Designing a minibinder against an archaeal NYN domain

The starting design is a 65-residue helical minibinder that rests its first and third helices against the target, an archaeal NYN domain-containing protein. All structures and binding outcomes here come from computation, and none has been measured.

Target sequence: MIKNIIFDGNGIIYKHTIDGDGHKKRTLKKRGVRKKLKELKNYYSLYILTDGVAKIETKIRALKRMRVYKYFKKIIATYQLRMSKKKNYKVFIKAMEIWEINAKNTVFIGHDKREIKNAKKSGLTTIQTHDITKLTEL

Starting design: MGRTEEEIREKLKEFGYSDKEAEFYLEEVKKIADDPAMLFLLDIATEEGMSEEEFREFIKKHAKN

Predicted complex (target, then binder):
Amino acid sequence: MIKNIIFDGNGIIYKHTIDGDGHKKRTLKKRGVRKKLKELKNYYSLYILTDGVAKIETKIRALKRMRVYKYFKKIIATYQLRMSKKKNYKVFIKAMEIWEINAKNTVFIGHDKREIKNAKKSGLTTIQTHDITKLTEL
Amino acid sequence: MGRTEEEIREKLKEFGYSDKEAEFYLEEVKKIADDPAMLFLLDIATEEGMSEEEFREFIKKHAKN
């Protein structure tokens, strides 16, 4: 039985946009993402494992601005682990060790084929999608 | 504290980018971004694992805006 969901960040929870002044920021991937996360939190522990060279504080500020940070139990930017989800499957194992969760009851939801392949190699159940608002209860 | 160009190059290599790839990404983003924007764009690019073609299109898109 699935108890935990690990989300990819960019392309799943949020996307980058350019505002009217040319400033670049992260916004929710689409309408309905916040509502879906609120629903899922009732049944699962929610996590984010996101790639990138920026520190976790940058990601946390964005998630707070989007008013979704409160739905996540823990968040790791892979910069902290010095491993990319696309290049090293062991990043998923390390994240699960840190969060003290088991692959047997955990699903990774992402959009990137390389990351899905590595998540499967780490023992995770996977869902490949571009739209989490269409997910049914796991 | 701002991140130095050399520090960013090293982090790209730690994520598995070659020296050539890291230099490519840094040189392309520098064409359109000051220091604060450079980190934001590179973070997005590394989050997505963009190919060189995808990154060129990404930079071209942001250069228009």

From the binder's first helix, F15 lies among target G52, V53, T78, Y79 and S84. From its third helix, D43 and E47 form salt bridges with target R26 and K59, while F40, L41 and I44 cover a patch around target H16 and K24. Each round mutates the working design, the best one so far, and is judged against it.

Round 1 makes D43->I. Besides its salt bridges, the binder's aspartate packs on target A54 and hydrogen bonds to the backbone of V53 and A54. Where this mutation is made, predicted affinity drops steeply. The variant cannot be placed on the target with confidence, so its contacts are unknown. Isoleucine has neither charge nor a side-chain hydrogen bond acceptor, and probably leaves these polar partners unsatisfied. D43 stays.

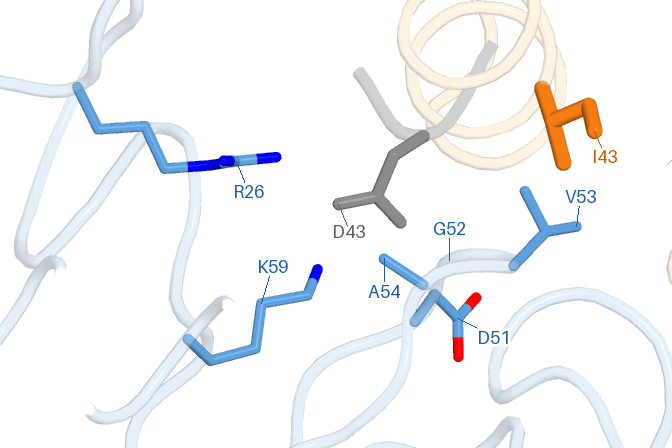
D43->I laid onto the earlier design's pose near target R26, V53, A54 and K59, with the old side chain gray, the new one orange and the target's residues blue. Each close-up shows one of several predicted models, with close polar atoms joined by dashes; a bond that most other predictions lack is treated as absent in the text.

Round 2 makes E14->S in the binder's first helix, where the glutamate only grazes target R82. Upon this change, the complex is predicted to form about as readily. Serine just brushes target Y79 and R82, so one marginal contributor seems to have replaced another. The mutation is not kept.

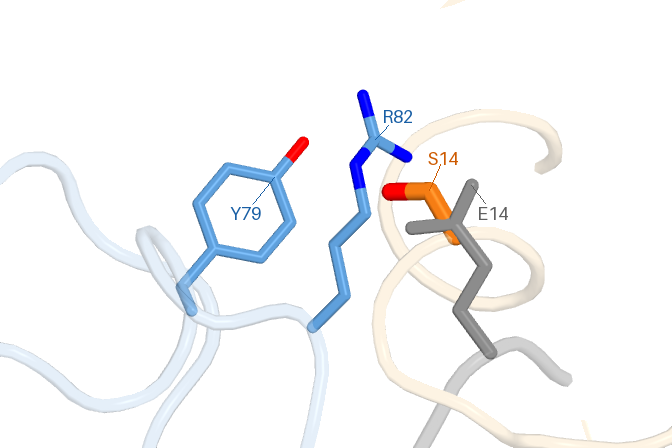
E14->S beside target Y79 and R82.

Round 3 makes K11->M, replacing a binder lysine that lies against target Y79. Predicted binding afterward is about the same. Methionine rests on the same tyrosine, which suggests that a long, flexible chain can make this contact without a positive charge. The working design is unchanged.

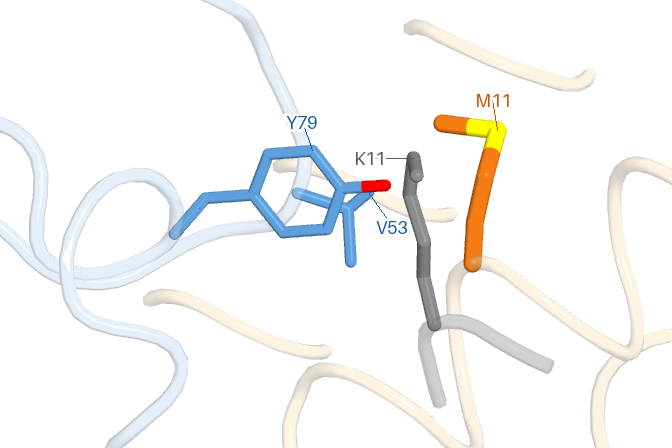
K11->M with target V53 and Y79.

Round 4 makes K11->R, at the same lysine on target Y79. It leaves the design an equally good binder, as modelled. Arginine keeps that contact, packs on target V53 and hydrogen bonds to its backbone, while binder F15 loses touch with target T78. The gains may be offset, or simply worth little. Lysine stays.

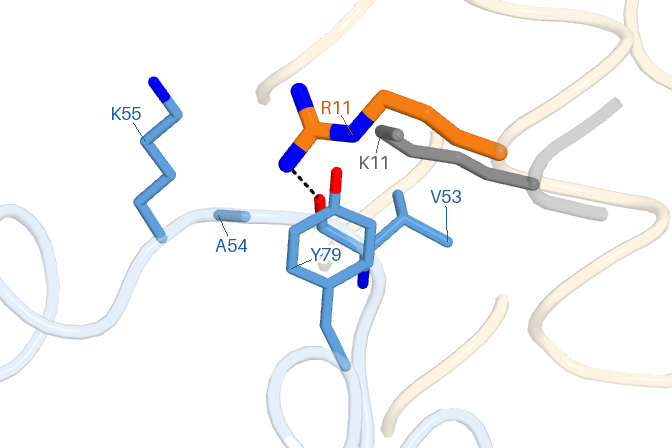
K11->R with target V53, A54, K55 and Y79.

Round 5 makes E47->A. This binder glutamate pairs with target R26 and K59, hydrogen bonds to Y14 and T50, and packs on N10 and D51. Basically, the mutation pushes predicted binding neither up nor down. Alanine retains only the packing on target N10 and the position's backbone hydrogen bond to K86, though binder A37, F40 and D43 pick up contacts. Perhaps the glutamate's bonds barely repay the cost of taking a charge out of water. A well-connected residue need not be essential, but with nothing gained, E47 remains.

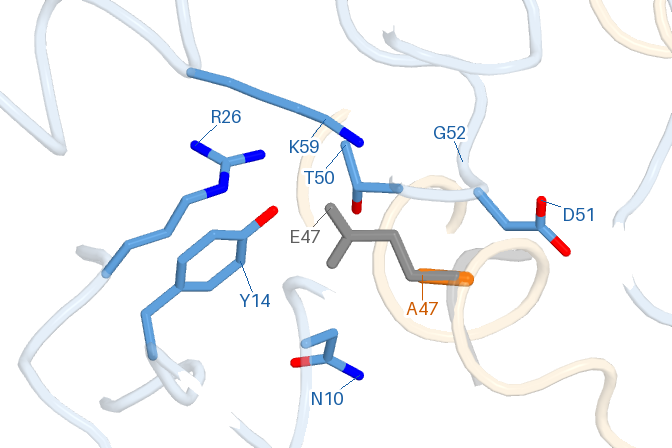
E47->A among target N10, Y14, R26, T50, D51 and K59.

Round 6 makes D43->R, at the binder aspartate that joins target R26, K59 and the backbone of V53 and A54. With this mutation, computed affinity falls sharply, and no reliable pose emerges. A long, positive side chain is likely to be crowded and repelled here. Taken with the isoleucine result, this suggests that the site calls for a compact acid. D43 stays.

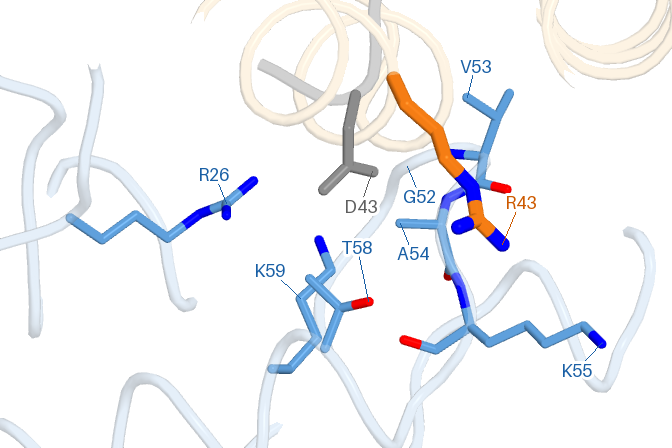
D43->R laid onto the earlier design's pose near target R26, V53, A54 and K59.

Round 7 makes R3->Y/E14->I. Binder R3, in the opening loop, has no lasting contact with the target, and E14 only skims target R82. Upon this pair of changes, the complex is predicted to form far more readily. Y3 hydrogen bonds to the backbone of target V53 and packs on K55, while I14 lies against target Y79, R82 and M83. Binder K11 now reaches target V53 too, although binder E47 gives up its salt bridge with R26.

Two nearly idle positions now cover target surface, including the greasy stems of lysine and arginine, which plausibly explains the gain. Neither mutation is tested alone, so the credit belongs to the pair. Both enter the working design.

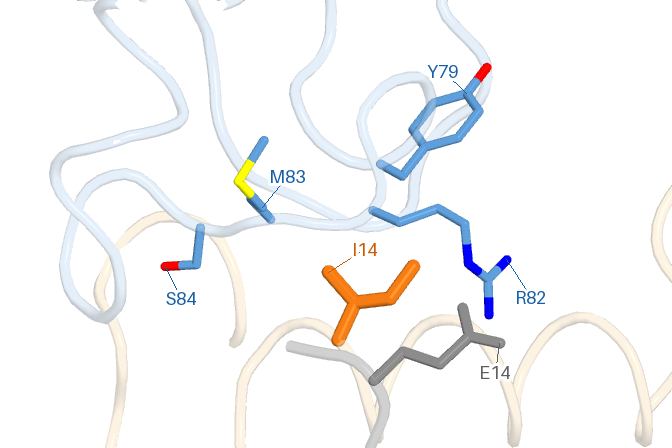
E14->I against target Y79, R82, M83 and S84.

Round 8 makes F15->Y. The binder's phenylalanine now sits among target D51, G52, V53, Y79 and S84. Binding after the mutation is expected to be about the same. Tyrosine preserves that packing and adds hydrogen bonds to target T78 and the backbone of G52 and Y79. The pocket appears to accept a hydroxyl, but its new bonds may only replace those it had with water. F15 is retained.

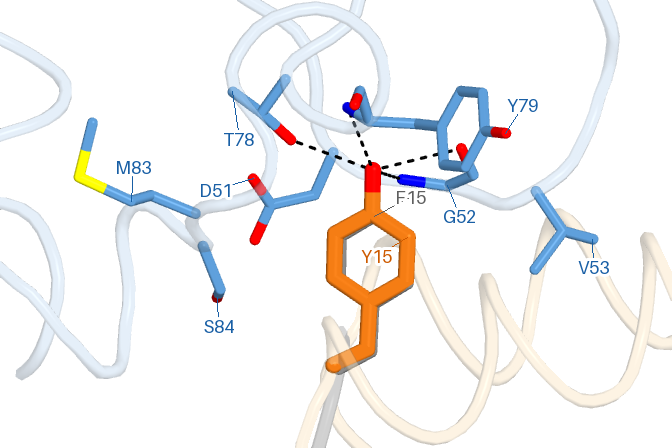
F15->Y among target D51, G52, V53, T78, Y79 and S84.

Round 9 makes K11->E, where the binder's lysine spans target V53 and Y79. This leaves a much weaker binder in the prediction. Glutamate packs on Y79 and hydrogen bonds to it, but no longer reaches V53. Binder Y3 also loses its bond to the V53 backbone, and binder I14 comes off target M83. Since neutral methionine was tolerated earlier, a shorter, negative side chain is a likelier cause than the loss of positive charge alone. K11 stays.

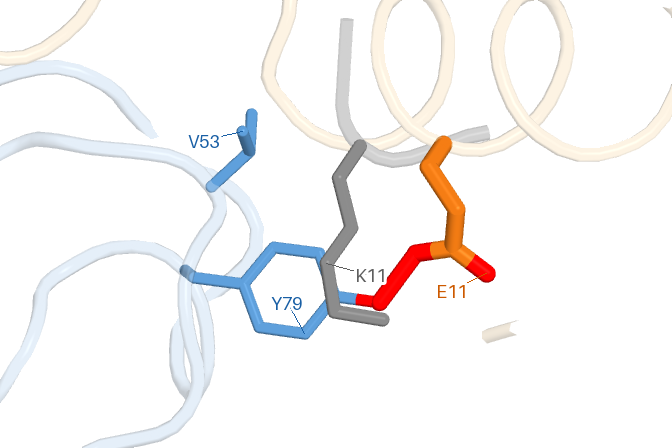
K11->E with target V53 and Y79.

Round 10 makes E21->A in the binder's second helix, at a position with no persistent target contact. Basically, it pushes predicted binding strongly upward. Alanine does not engage the target either, but binder L42 now packs on target V53, and binder E47 on target Y14 and G52. The effect seems indirect, and these contacts do not establish its cause. Alanine favors helices and might steady the fold that presents the interface. A21 joins Y3 and I14 in the working design.

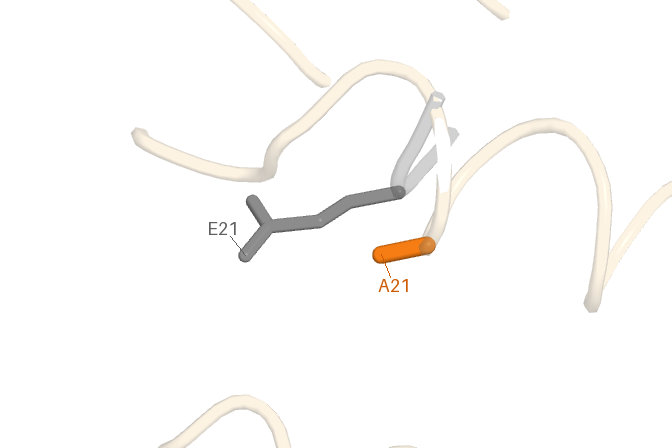
E21->A, with no target residue close enough to be drawn.

Round 11 makes I14->L, where the binder's isoleucine rests on target R82 and M83. With leucine there, modelled affinity declines. The new side chain keeps both contacts and adds target Y79, but binder E47 loses a hydrogen bond to target H16 and sits close to the like-charged target D8. Moving the side chain's branch point may shift how the whole binder sits, so that a local gain carries a distant cost. I14 is retained.

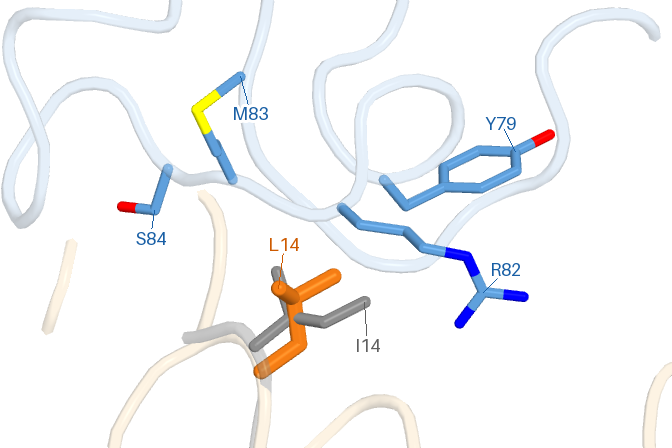
I14->L beside target Y79, R82, M83 and S84.

Round 12 makes K11->H, again at the binder lysine lying across target V53 and Y79. Upon this mutation, the complex is predicted to form less readily. Histidine touches only Y79, and binder A37 and E47 lose contacts elsewhere. Like glutamate, it is shorter than the side chains tolerated here, which suggests that reach and flexibility matter. Methionine and arginine were tried on the starting design, however, so the comparison is imperfect. K11 stays.

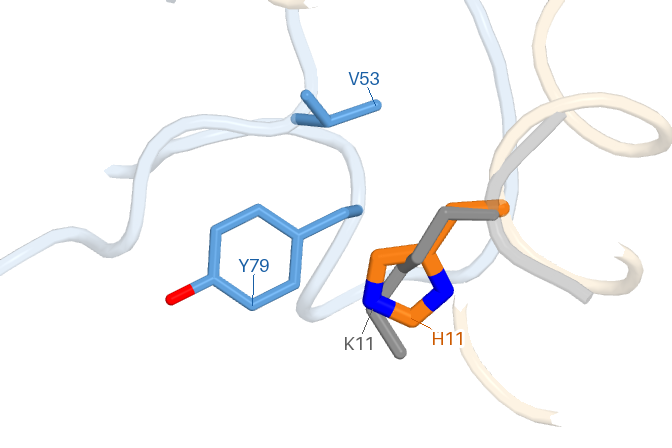
K11->H with target V53 and Y79.

Round 13 makes I44->M/E47->G in the binder's third helix. I44 packs on target H16, while E47 pairs with target K59 and hydrogen bonds to Y14, H16 and T50. Predicted binding after these changes is weaker. Methionine still meets H16, but glycine keeps only the backbone bond to target K86, and binder Y3 and L42 each lose a contact with target V53. Because alanine was tolerated at position 47 earlier, glycine's tendency to loosen a helix may matter as well as the missing bonds. Methionine could also contribute, and neither mutation is kept.

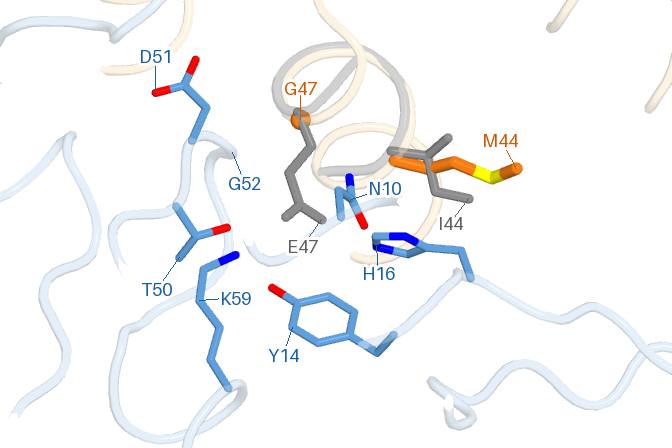
I44->M/E47->G with target N10, Y14, H16, T50 and K59.

Round 14 makes F15->I/F40->Y. Binder F15 fills the pocket around target G52, V53 and Y79, and binder F40 lies on target H16, K24, K25 and R26. The pair leaves the design a far weaker predicted binder. Y40 hydrogen bonds to target H16 and the backbone of K25, but I15 makes only glancing contact with target V53, S84 and K87. An underfilled pocket is a plausible cause, though the two effects cannot be separated. Both phenylalanines stay.

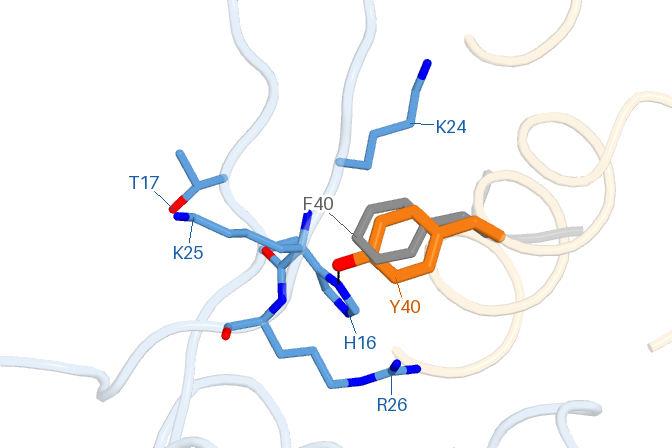
F40->Y with target H16, K24, K25 and R26.

Round 15 makes F15->L/F40->Y, replacing the same binder rings, one by target V53 and Y79 and the other by target H16 and K24. Basically, this pushes computed binding far downward. Leucine scarcely reaches the pocket, and binder K11 and I14 lose target Y79 and M83, respectively. Y40 again forms hydrogen bonds. Tyrosine's tolerance at position 15 fits a need for an aromatic ring there, but both aliphatic variants also carry Y40, which may itself be harmful. The working design is unchanged.

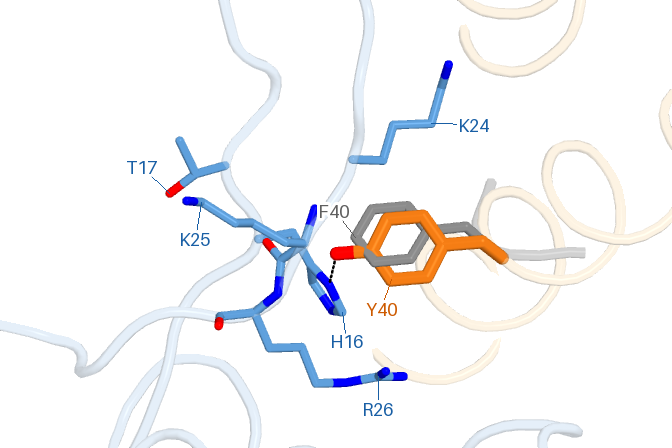
F40->Y, from the variant also carrying F15->L, with target H16, K24, K25 and R26.

Round 16 makes T46->E. The binder's threonine packs on target G52 and V53 and hydrogen bonds to the V53 backbone. Where glutamate replaces it, predicted affinity plunges, and the variant finds no dependable placement. A longer, charged side chain probably cannot fit so close to the target's loop, and nearby target D51 may repel it. T46 stays.

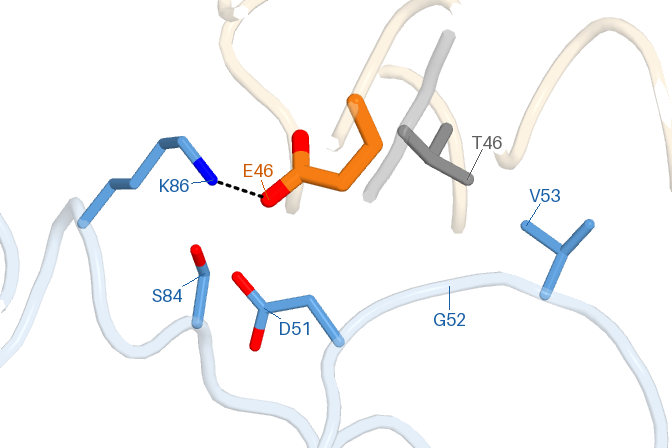
T46->E near target D51, G52, V53, S84 and K86.

The best design overall is the one from round 10, carrying R3->Y/E14->I/E21->A. It is predicted to bind far better than the starting design, with a confidently modelled interface.

Final design: MGYTEEEIREKLKIFGYSDKAAEFYLEEVKKIADDPAMLFLLDIATEEGMSEEEFREFIKKHAKN

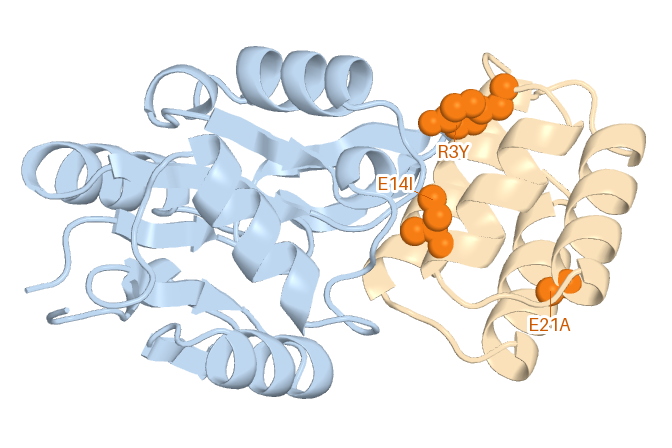
The whole final complex, with the target pale blue, the binder pale orange and the side chains that differ from the start shown as orange spheres.

The predictions favor a binder that closely surrounds the target's loop from D51 to K55. They favor aspartate at binder position 43, facing target R26 and K59, a small threonine at 46 against the loop's backbone, and an aromatic ring at 15, where phenylalanine and tyrosine do about equally well. Position 11 suits a long, flexible side chain lying on target Y79. Tyrosine at 3 and isoleucine at 14 are favored as a pair, extending the interface to target K55, R82 and M83, and alanine is favored at 21, away from the target. Binder F40 and I44 cover the patch around target H16, though neither is tested alone, and position 47 tolerates alanine in the starting design.

The same predictions argue against isoleucine or arginine at binder position 43, glutamate at 46, glutamate or histidine at 11, and leucine at 14. They also disfavor an aliphatic residue at 15 combined with tyrosine at 40, and glycine at 47 combined with methionine at 44. Extra hydrogen bonds alone bring no dependable predicted gain on this target, so it makes sense to preserve the close fit around its loop and add packing at the edges.